The target is a 4'-phosphopantetheinyl transferase family protein from Eubacterium.

Target sequence: MVDTIIISIAEAKKVSADFFIANYPLRYKRSFQYSNSDDALRCLAVALLLDKAGIKENEVTVDENGKPALKNGGYISISHSGEYCALAVADTPVGVDVEQIGRVDDRIASRFFTETERQWAHGDATRLTVVWTVKEAVAKLDGTGIKMLWNSIDVTPLVNGNELDFNGKKIKAEIKNLDNYILSVCKACTP

Starting minibinder: SNQDIIELLRSEAFNRLLLRAVYDDAENKDDMINGLYMVLQVLFPDKPDEVEKIVELYKNDREGFKARLREQLKETYGDDHEEIFQAVMDFEAQ

Backbone model:
Amino acid sequence: MVDTIIISIAEAKKVSADFFIANYPLRYKRSFQYSNSDDALRCLAVALLLDKAGIKENEVTVDENGKPALKNGGYISISHSGEYCALAVADTPVGVDVEQIGRVDDRIASRFFTETERQWAHGDATRLTVVWTVKEAVAKLDGTGIKMLWNSIDVTPLVNGNELDFNGKKIKAEIKNLDNYILSVCKACTP
Amino acid sequence: SNQDIIELLRSEAFNRLLLRAVYDDAENKDDMINGLYMVLQVLFPDKPDEVEKIVELYKNDREGFKARLREQLKETYGDDHEEIFQAVMDFEAQ
């Protein structure tokens, strides 16, 4: 099962600094490293997501590729963009991505999408964002995704509601349109 | 074209997408390394081993990183290599 939580970053403004200092002190310190105040707020909003999921800061580790992981053997994925932050928690490998419609355009698609993906999207801003968020979610699920050649992976089966076979795993996607954002969650099927 | 690549590398949308994708899972330094992987894959899609070597230099030898990047850009992009190099440095400076 996948538990997905999404919040507005504005929720972090309603929370006292004392909460973050007491419960997520490393994230609180990290938030001061951002020059952009919305990026700092997104950093704090992730702490709220972890709190809502009952995940303590000391239960989260980061692997060699920068992917967050749980000490207890469960799987998480984190995404934030614009107004939103999302957390996915699963018993199998999982990836989540949220992105504002309109940021992904044909220039990006020409560099990062396969021909089949570009044909499916047909230059439509919403469809381009769906393809991007699914590709990002697959990359996060895999854990080596930054090193992937994006144009060598075709997520068209996932955006059509079918399974994708990738690196020995069968992957399913759930895709939601949320007030000018796309949220995509990809989970490995239980063997 | 070479100019299309320069315009892409300098666009706010591209920078926010790559920096955001990197920020989702990693600390600031790891975020830049991940963003550089994406930029280098745009620049050198047929040279994955070279991309890995350039990223290793970024981690360990910044002057070597710059020198190797210029060399590969000159080989691939000719006279436009310095403008592309500067676009990468501007991305990295964020």

Every structure and every change in binding described here is predicted by a computational model, and none is measured.

We begin with N28P, in helix 3 of the binder, where the asparagine makes no lasting contact with the target. Predicted binding is stronger, and this variant becomes the parent sequence, on which further swaps are made. The proline rests against the target's Y34, and the binder's nearby V22 and Y23 pick up contacts too. Proline's nonpolar ring pairs well with aromatic side chains, which may explain the gain.

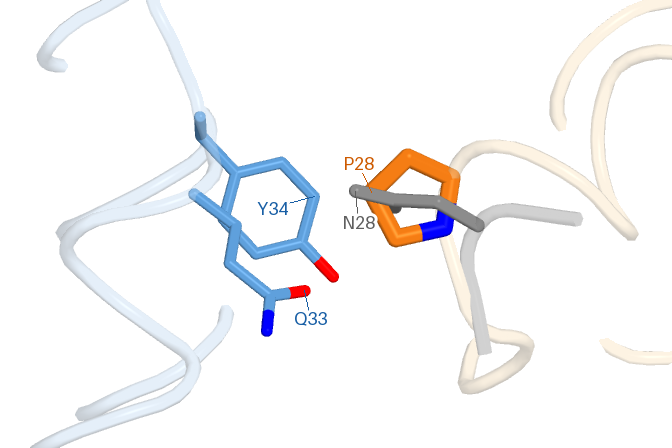
N28P beside the target's Q33 and Y34, with the old side chain gray, the new one orange and target residues blue. These views use one predicted model apiece and draw its polar contacts as dashes; only those that persist from model to model count as bonds in the text.

The second trial is I5K+E27D. In helix 1, I5 lies against the target's R111, while the loop residue E27 just grazes the target's R30 and Q33. The pair ranks worse and is dropped. K5 hardly reaches R111, and the shorter D27 loses R30. Placing a lysine beside an arginine may be costly, but either swap could be responsible.

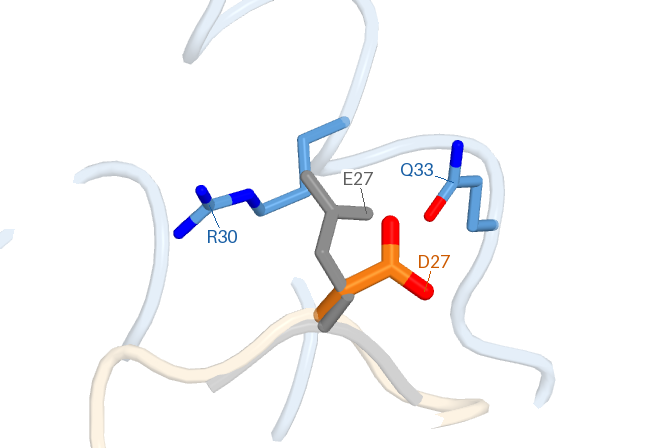
E27D with the target's R30 and Q33.

Next is L18M in helix 2, where the leucine only brushes the target's F112 and W132. The calculation favors this swap, so we keep it. Methionine settles against both aromatic rings, probably because its longer, flexible side chain spans a gap that leucine leaves open.

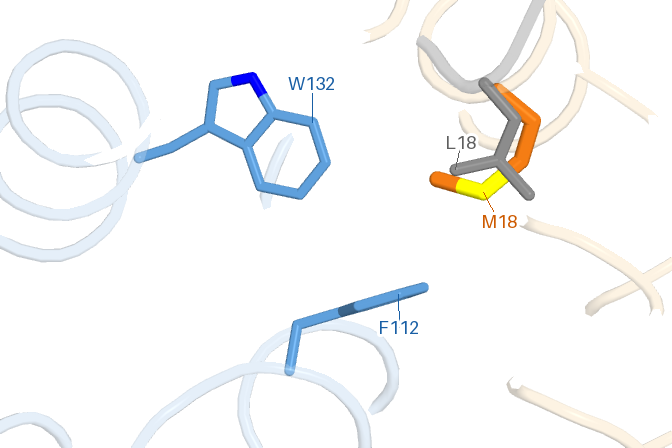
L18M next to the target's F112 and W132.

With Y37R we return to helix 3, where the tyrosine leans on the target's I146 and K147. The prediction is essentially unchanged, and the parent sequence stays. Arginine touches the same two residues, suggesting that its long carbon stem can stand in for the ring.

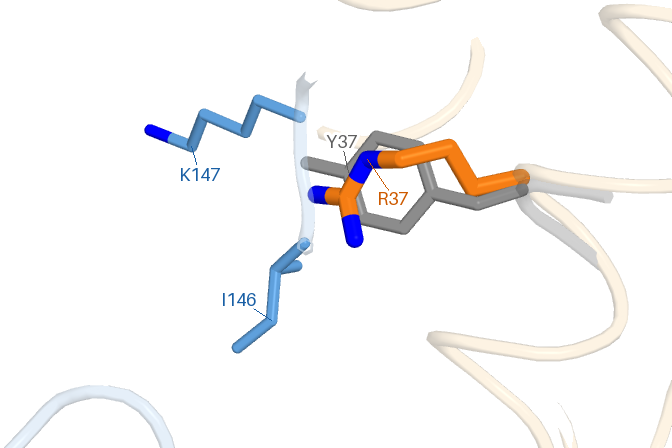
Y37R alongside the target's I146 and K147.

Trial five combines A13N+Y23N. In helix 2, A13 touches the target's R103, and in the loop, Y23 spreads across the target's N65, G66, K67 and K140. The pair comes out ahead in the prediction, and both swaps go forward. N13 still touches R103, while the backbone of N23 hydrogen-bonds to K140. The binder's D24 trades contacts with the target's S79 and H80 for a salt bridge to K67, and the binder's L17 gains the target's I108. With so much shifting, we cannot credit either swap alone.

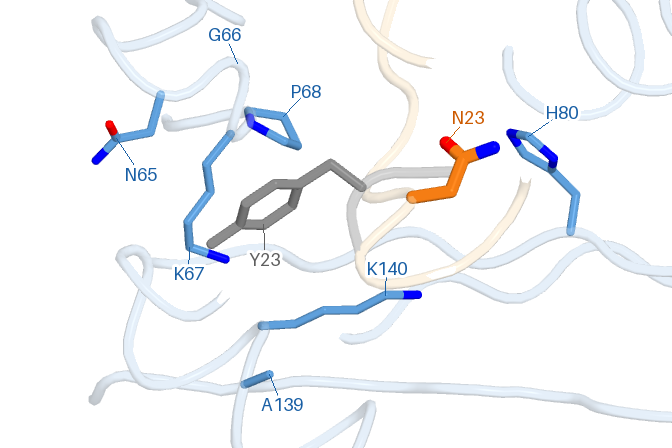
Y23N among target residues including N65, G66, K67 and K140.

Now take D30V, at a helix 3 aspartate that has no consistent partner on the target. The swap is predicted to stabilize the complex and joins the parent sequence. Valine meets the target's N65, and the binder's N23 exchanges its bond to the target's K140 for one to the N65 backbone, while the D24 salt bridge to K67 goes. A small nonpolar group plausibly fits here more easily than a carboxylate, which is costly to pull away from water.

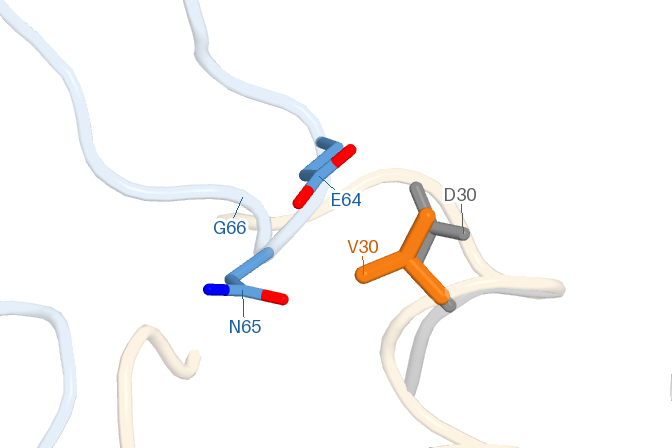
D30V near the target's E64, N65 and G66.

One helical turn along comes N34S. The asparagine hydrogen-bonds to the backbone of the target's N65 and rests on the target's I146. Predicted binding is weaker, so N34 stays. Serine loses the bond and only skims I146, and the binder's V30 loses N65 as well. It seems too short to bridge these two parts of the target.

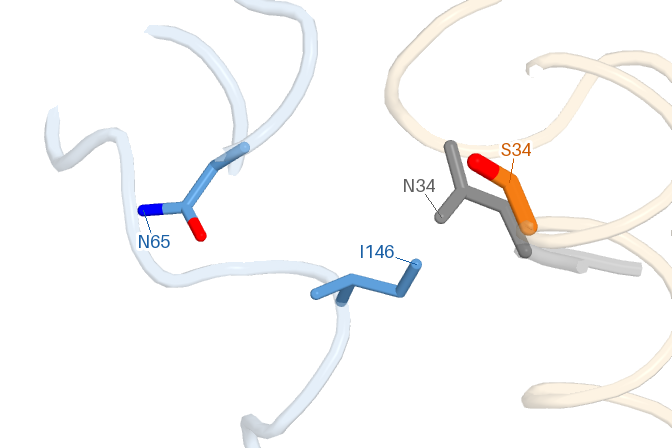
N34S with the target's N65 and I146.

Trial eight is R20K+V22W. R20, in helix 2, forms a salt bridge with the target's D39. V22, in the loop, bonds through its backbone to the target's E136 and touches the target's I146 and W150. The variant ranks about level with the parent sequence and is set aside. Lysine gives up the salt bridge, while tryptophan lies across the target's N65, K67, G143, G145 and I146. A loss and a gain may cancel, though this trial cannot separate them.

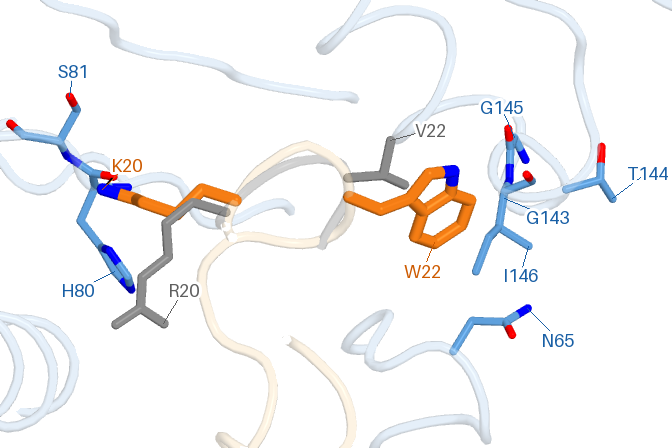
R20K+V22W amid target residues including N65, H80, S81, G145 and I146.

In M18W, the residue replaced is the methionine lying against the target's F112 and W132. The variant ranks far worse, and methionine is retained. Tryptophan keeps F112 but loses W132. Taken with leucine, this suggests that the site rewards reach and flexibility, and that a broad, rigid ring cannot sit against both partners.

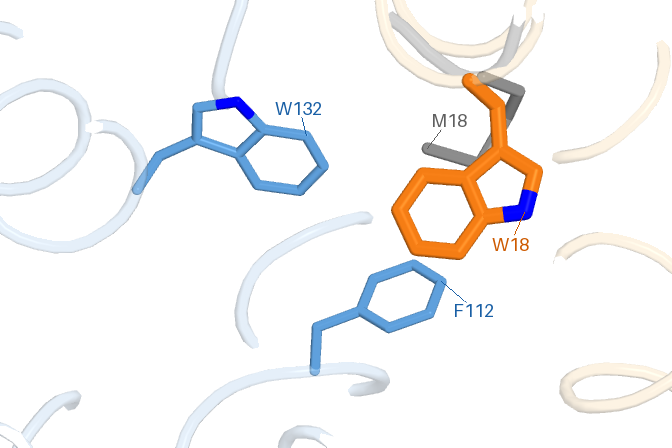
M18W beside the target's F112 and W132.

Then we have R16Q in helix 2. This arginine forms a salt bridge with the target's D39, but also sits near the target's positive R42 and R103. Predicted binding hardly moves, and the swap is not kept. Glutamine simply rests on R103, so removing the charge may take away attraction and repulsion in similar measure.

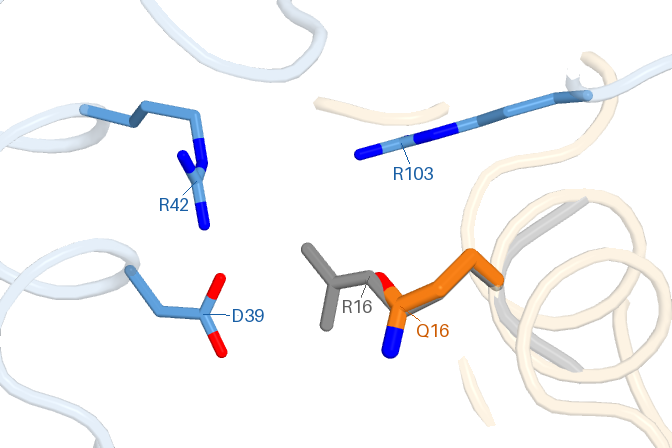
R16Q with the target's D39, R42 and R103.

Trial eleven is Q3E+N23P+D24S. Q3, in helix 1, has no regular target contact, and N23 lies along the target's N65 to K67. Its loop neighbor D24 hydrogen-bonds to the target's S79 and H80 and forms a salt bridge with its K140, close to its negative D97. The calculation shows no clear preference, so the parent sequence stands. E3 stays clear of the target, proline covers the same stretch as asparagine, and serine hydrogen-bonds to H80 and K140. Relief from D97 may offset the lost salt bridge.

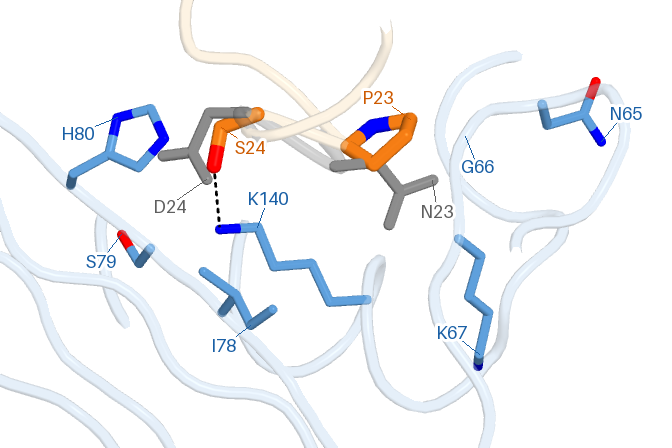
N23P+D24S among target residues including N65, K67, S79, H80 and K140.

Consider next L8M+L17Q+E52G. On the target, R107 and R111 meet L8 of the binder's helix 1; E99, R103, V104, I108 and W132 surround L17 of helix 2; and K147 forms a salt bridge with E52 of helix 4. The combination comes out behind in the prediction and is discarded. M8 keeps both partners, but Q17 holds only I108, and G52 loses touch with the target. A polar amide in a largely nonpolar pocket is a likely cost, although the missing salt bridge could also matter.

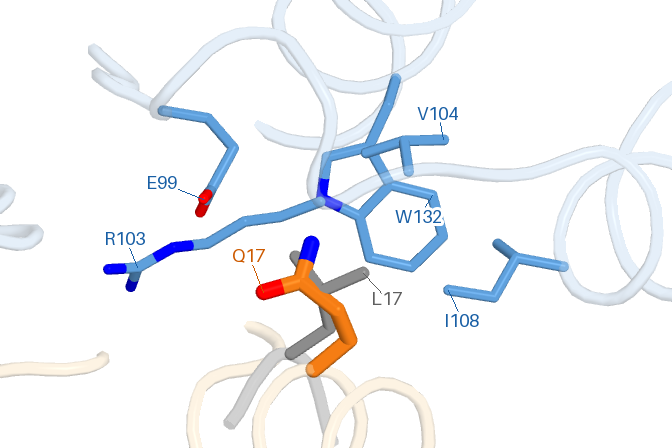
L17Q with the target's E99, R103, V104, I108 and W132.

I5V+L17M changes that same pocket leucine, along with an isoleucine that now only grazes the target's R111. The result is roughly a tie in the prediction, and neither swap is adopted. Valine grazes R111 too, and methionine keeps all of the pocket except the target's V104. Another flexible hydrophobic side chain appears acceptable here.

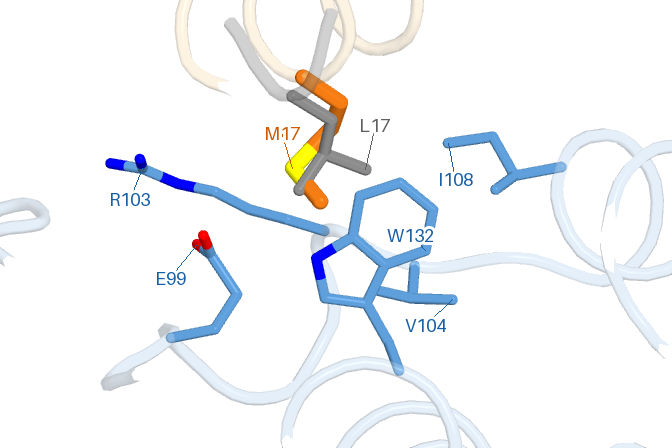
L17M with the target's E99, R103, V104, I108 and W132.

Trial fourteen makes the single swap L17H, again at the leucine set among the target's V104, I108, W132 and their neighbors. It is predicted to destabilize the complex, so leucine remains. Histidine retains most of the pocket but loses the target's E99, and the binder's D25 and P28 each shed a contact. Together with glutamine and methionine, this points to a preference for nonpolar side chains at position 17.

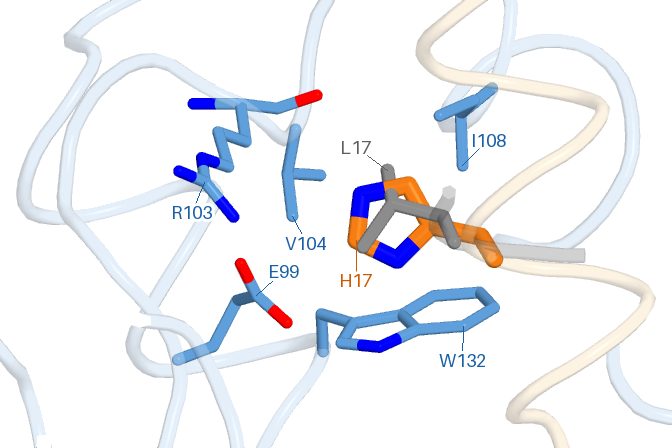
L17H with the target's E99, R103, V104, I108 and W132.

Now comes N23Y+D31R+Y37R. N23 bonds to the backbone of the target's N65 and touches its G66 and K67. In helix 3, D31 has no settled partner, and Y37 rests on the target's I146 and K147. This variant ranks better and becomes the parent sequence. The restored tyrosine covers N65 to K67 plus the target's K140, R31 lightly touches the target's Y34, and R37 keeps the old partners. Elsewhere, the binder's N13, F14 and Q41 gain contacts with the target's R103, F112 and L149, respectively. Y37R alone made no difference earlier, which hints at the other swaps or their combination, but neither is tested separately.

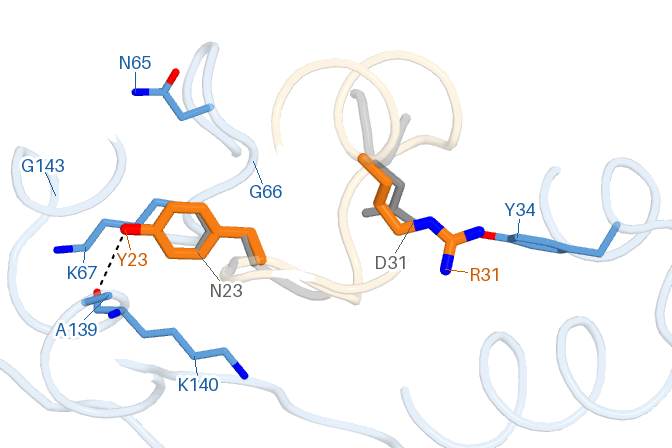
N23Y+D31R near target residues including Y34, N65, K67 and K140.

In D4E+V22I, the helix 1 aspartate has no stable target contact, while V22 bonds through its backbone to the target's E136 and K140 and touches its I146. Predicted binding is much the same, and we keep the parent sequence. E4 just reaches the target's R111, and isoleucine preserves valine's contacts while adding the target's W150. The backbone bonds may matter more here than a little extra side chain.

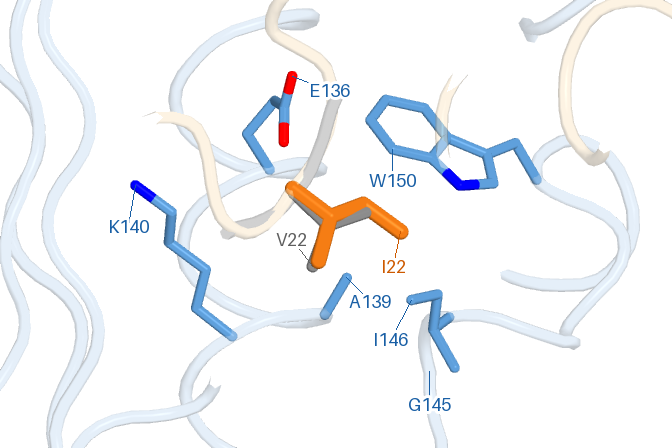
V22I among target residues including E136, K140, I146 and W150.

Trial seventeen is N15Q+R20K+A21G. In helix 2, N15 has no regular partner, and R20 pairs with the target's D39 near its positive R42. The loop residue A21 brushes the target's E136. The variant comes out neither ahead nor behind in the prediction and is not carried forward. Q15 and G21 behave much like their predecessors. K20 instead forms salt bridges with the target's D97 and E99 and bonds to the backbone of its V98, while the binder's V22 loses its backbone bonds. Those gains and losses may balance.

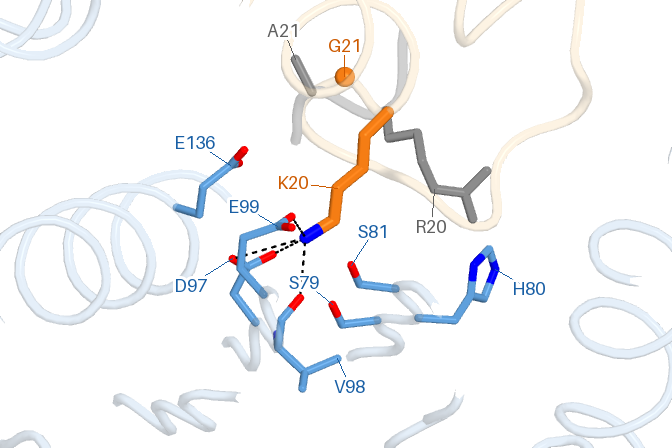
R20K+A21G with target residues including D97, V98, E99 and E136.

The best design overall is therefore the one from trial fifteen. It differs from the start by A13N+L18M+N28P+D30V+D31R+Y37R, with position 23 back at tyrosine. It ranks far better than the start, and its interface is predicted with confidence.

Final sequence: SNQDIIELLRSENFNRLMLRAVYDDAEPKVRMINGLRMVLQVLFPDKPDEVEKIVELYKNDREGFKARLREQLKETYGDDHEEIFQAVMDFEAQ

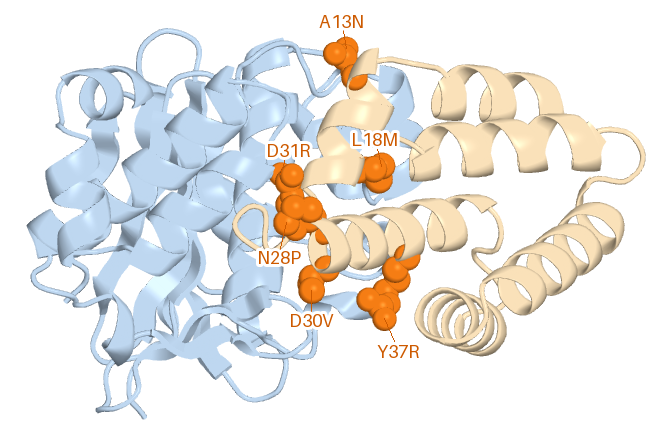
The whole final complex, with the target pale blue, the binder pale orange and side chains that differ from the start as orange spheres.

So what does this target want from a binder? The predictions favor well-fitted hydrophobic side chains on helix 2, where the binder's F14, L17 and M18 cover the target's V104, I108, F112 and W132, joined at F112 by M38 and V42 of helix 3. Position 17 does best with leucine or methionine, and position 18 with methionine. Along helix 3, the calculation favors proline at 28 against the target's Y34, valine at 30 against its N65, and asparagine at 34 to reach the N65 backbone.

Between those helices, the binder's V22 to D25 supply backbone hydrogen bonds, packing and salt bridges. Positions 22 to 24 accept several alternatives, at least in the combinations tried, as do 16, 20 and 37. N13 and R31 belong to favored combinations, but their individual worth is unknown.

The predictions argue against polar side chains at 17, a shortened one at 34, the pairing of lysine at 5 with aspartate at 27, and above all a bulky tryptophan at 18.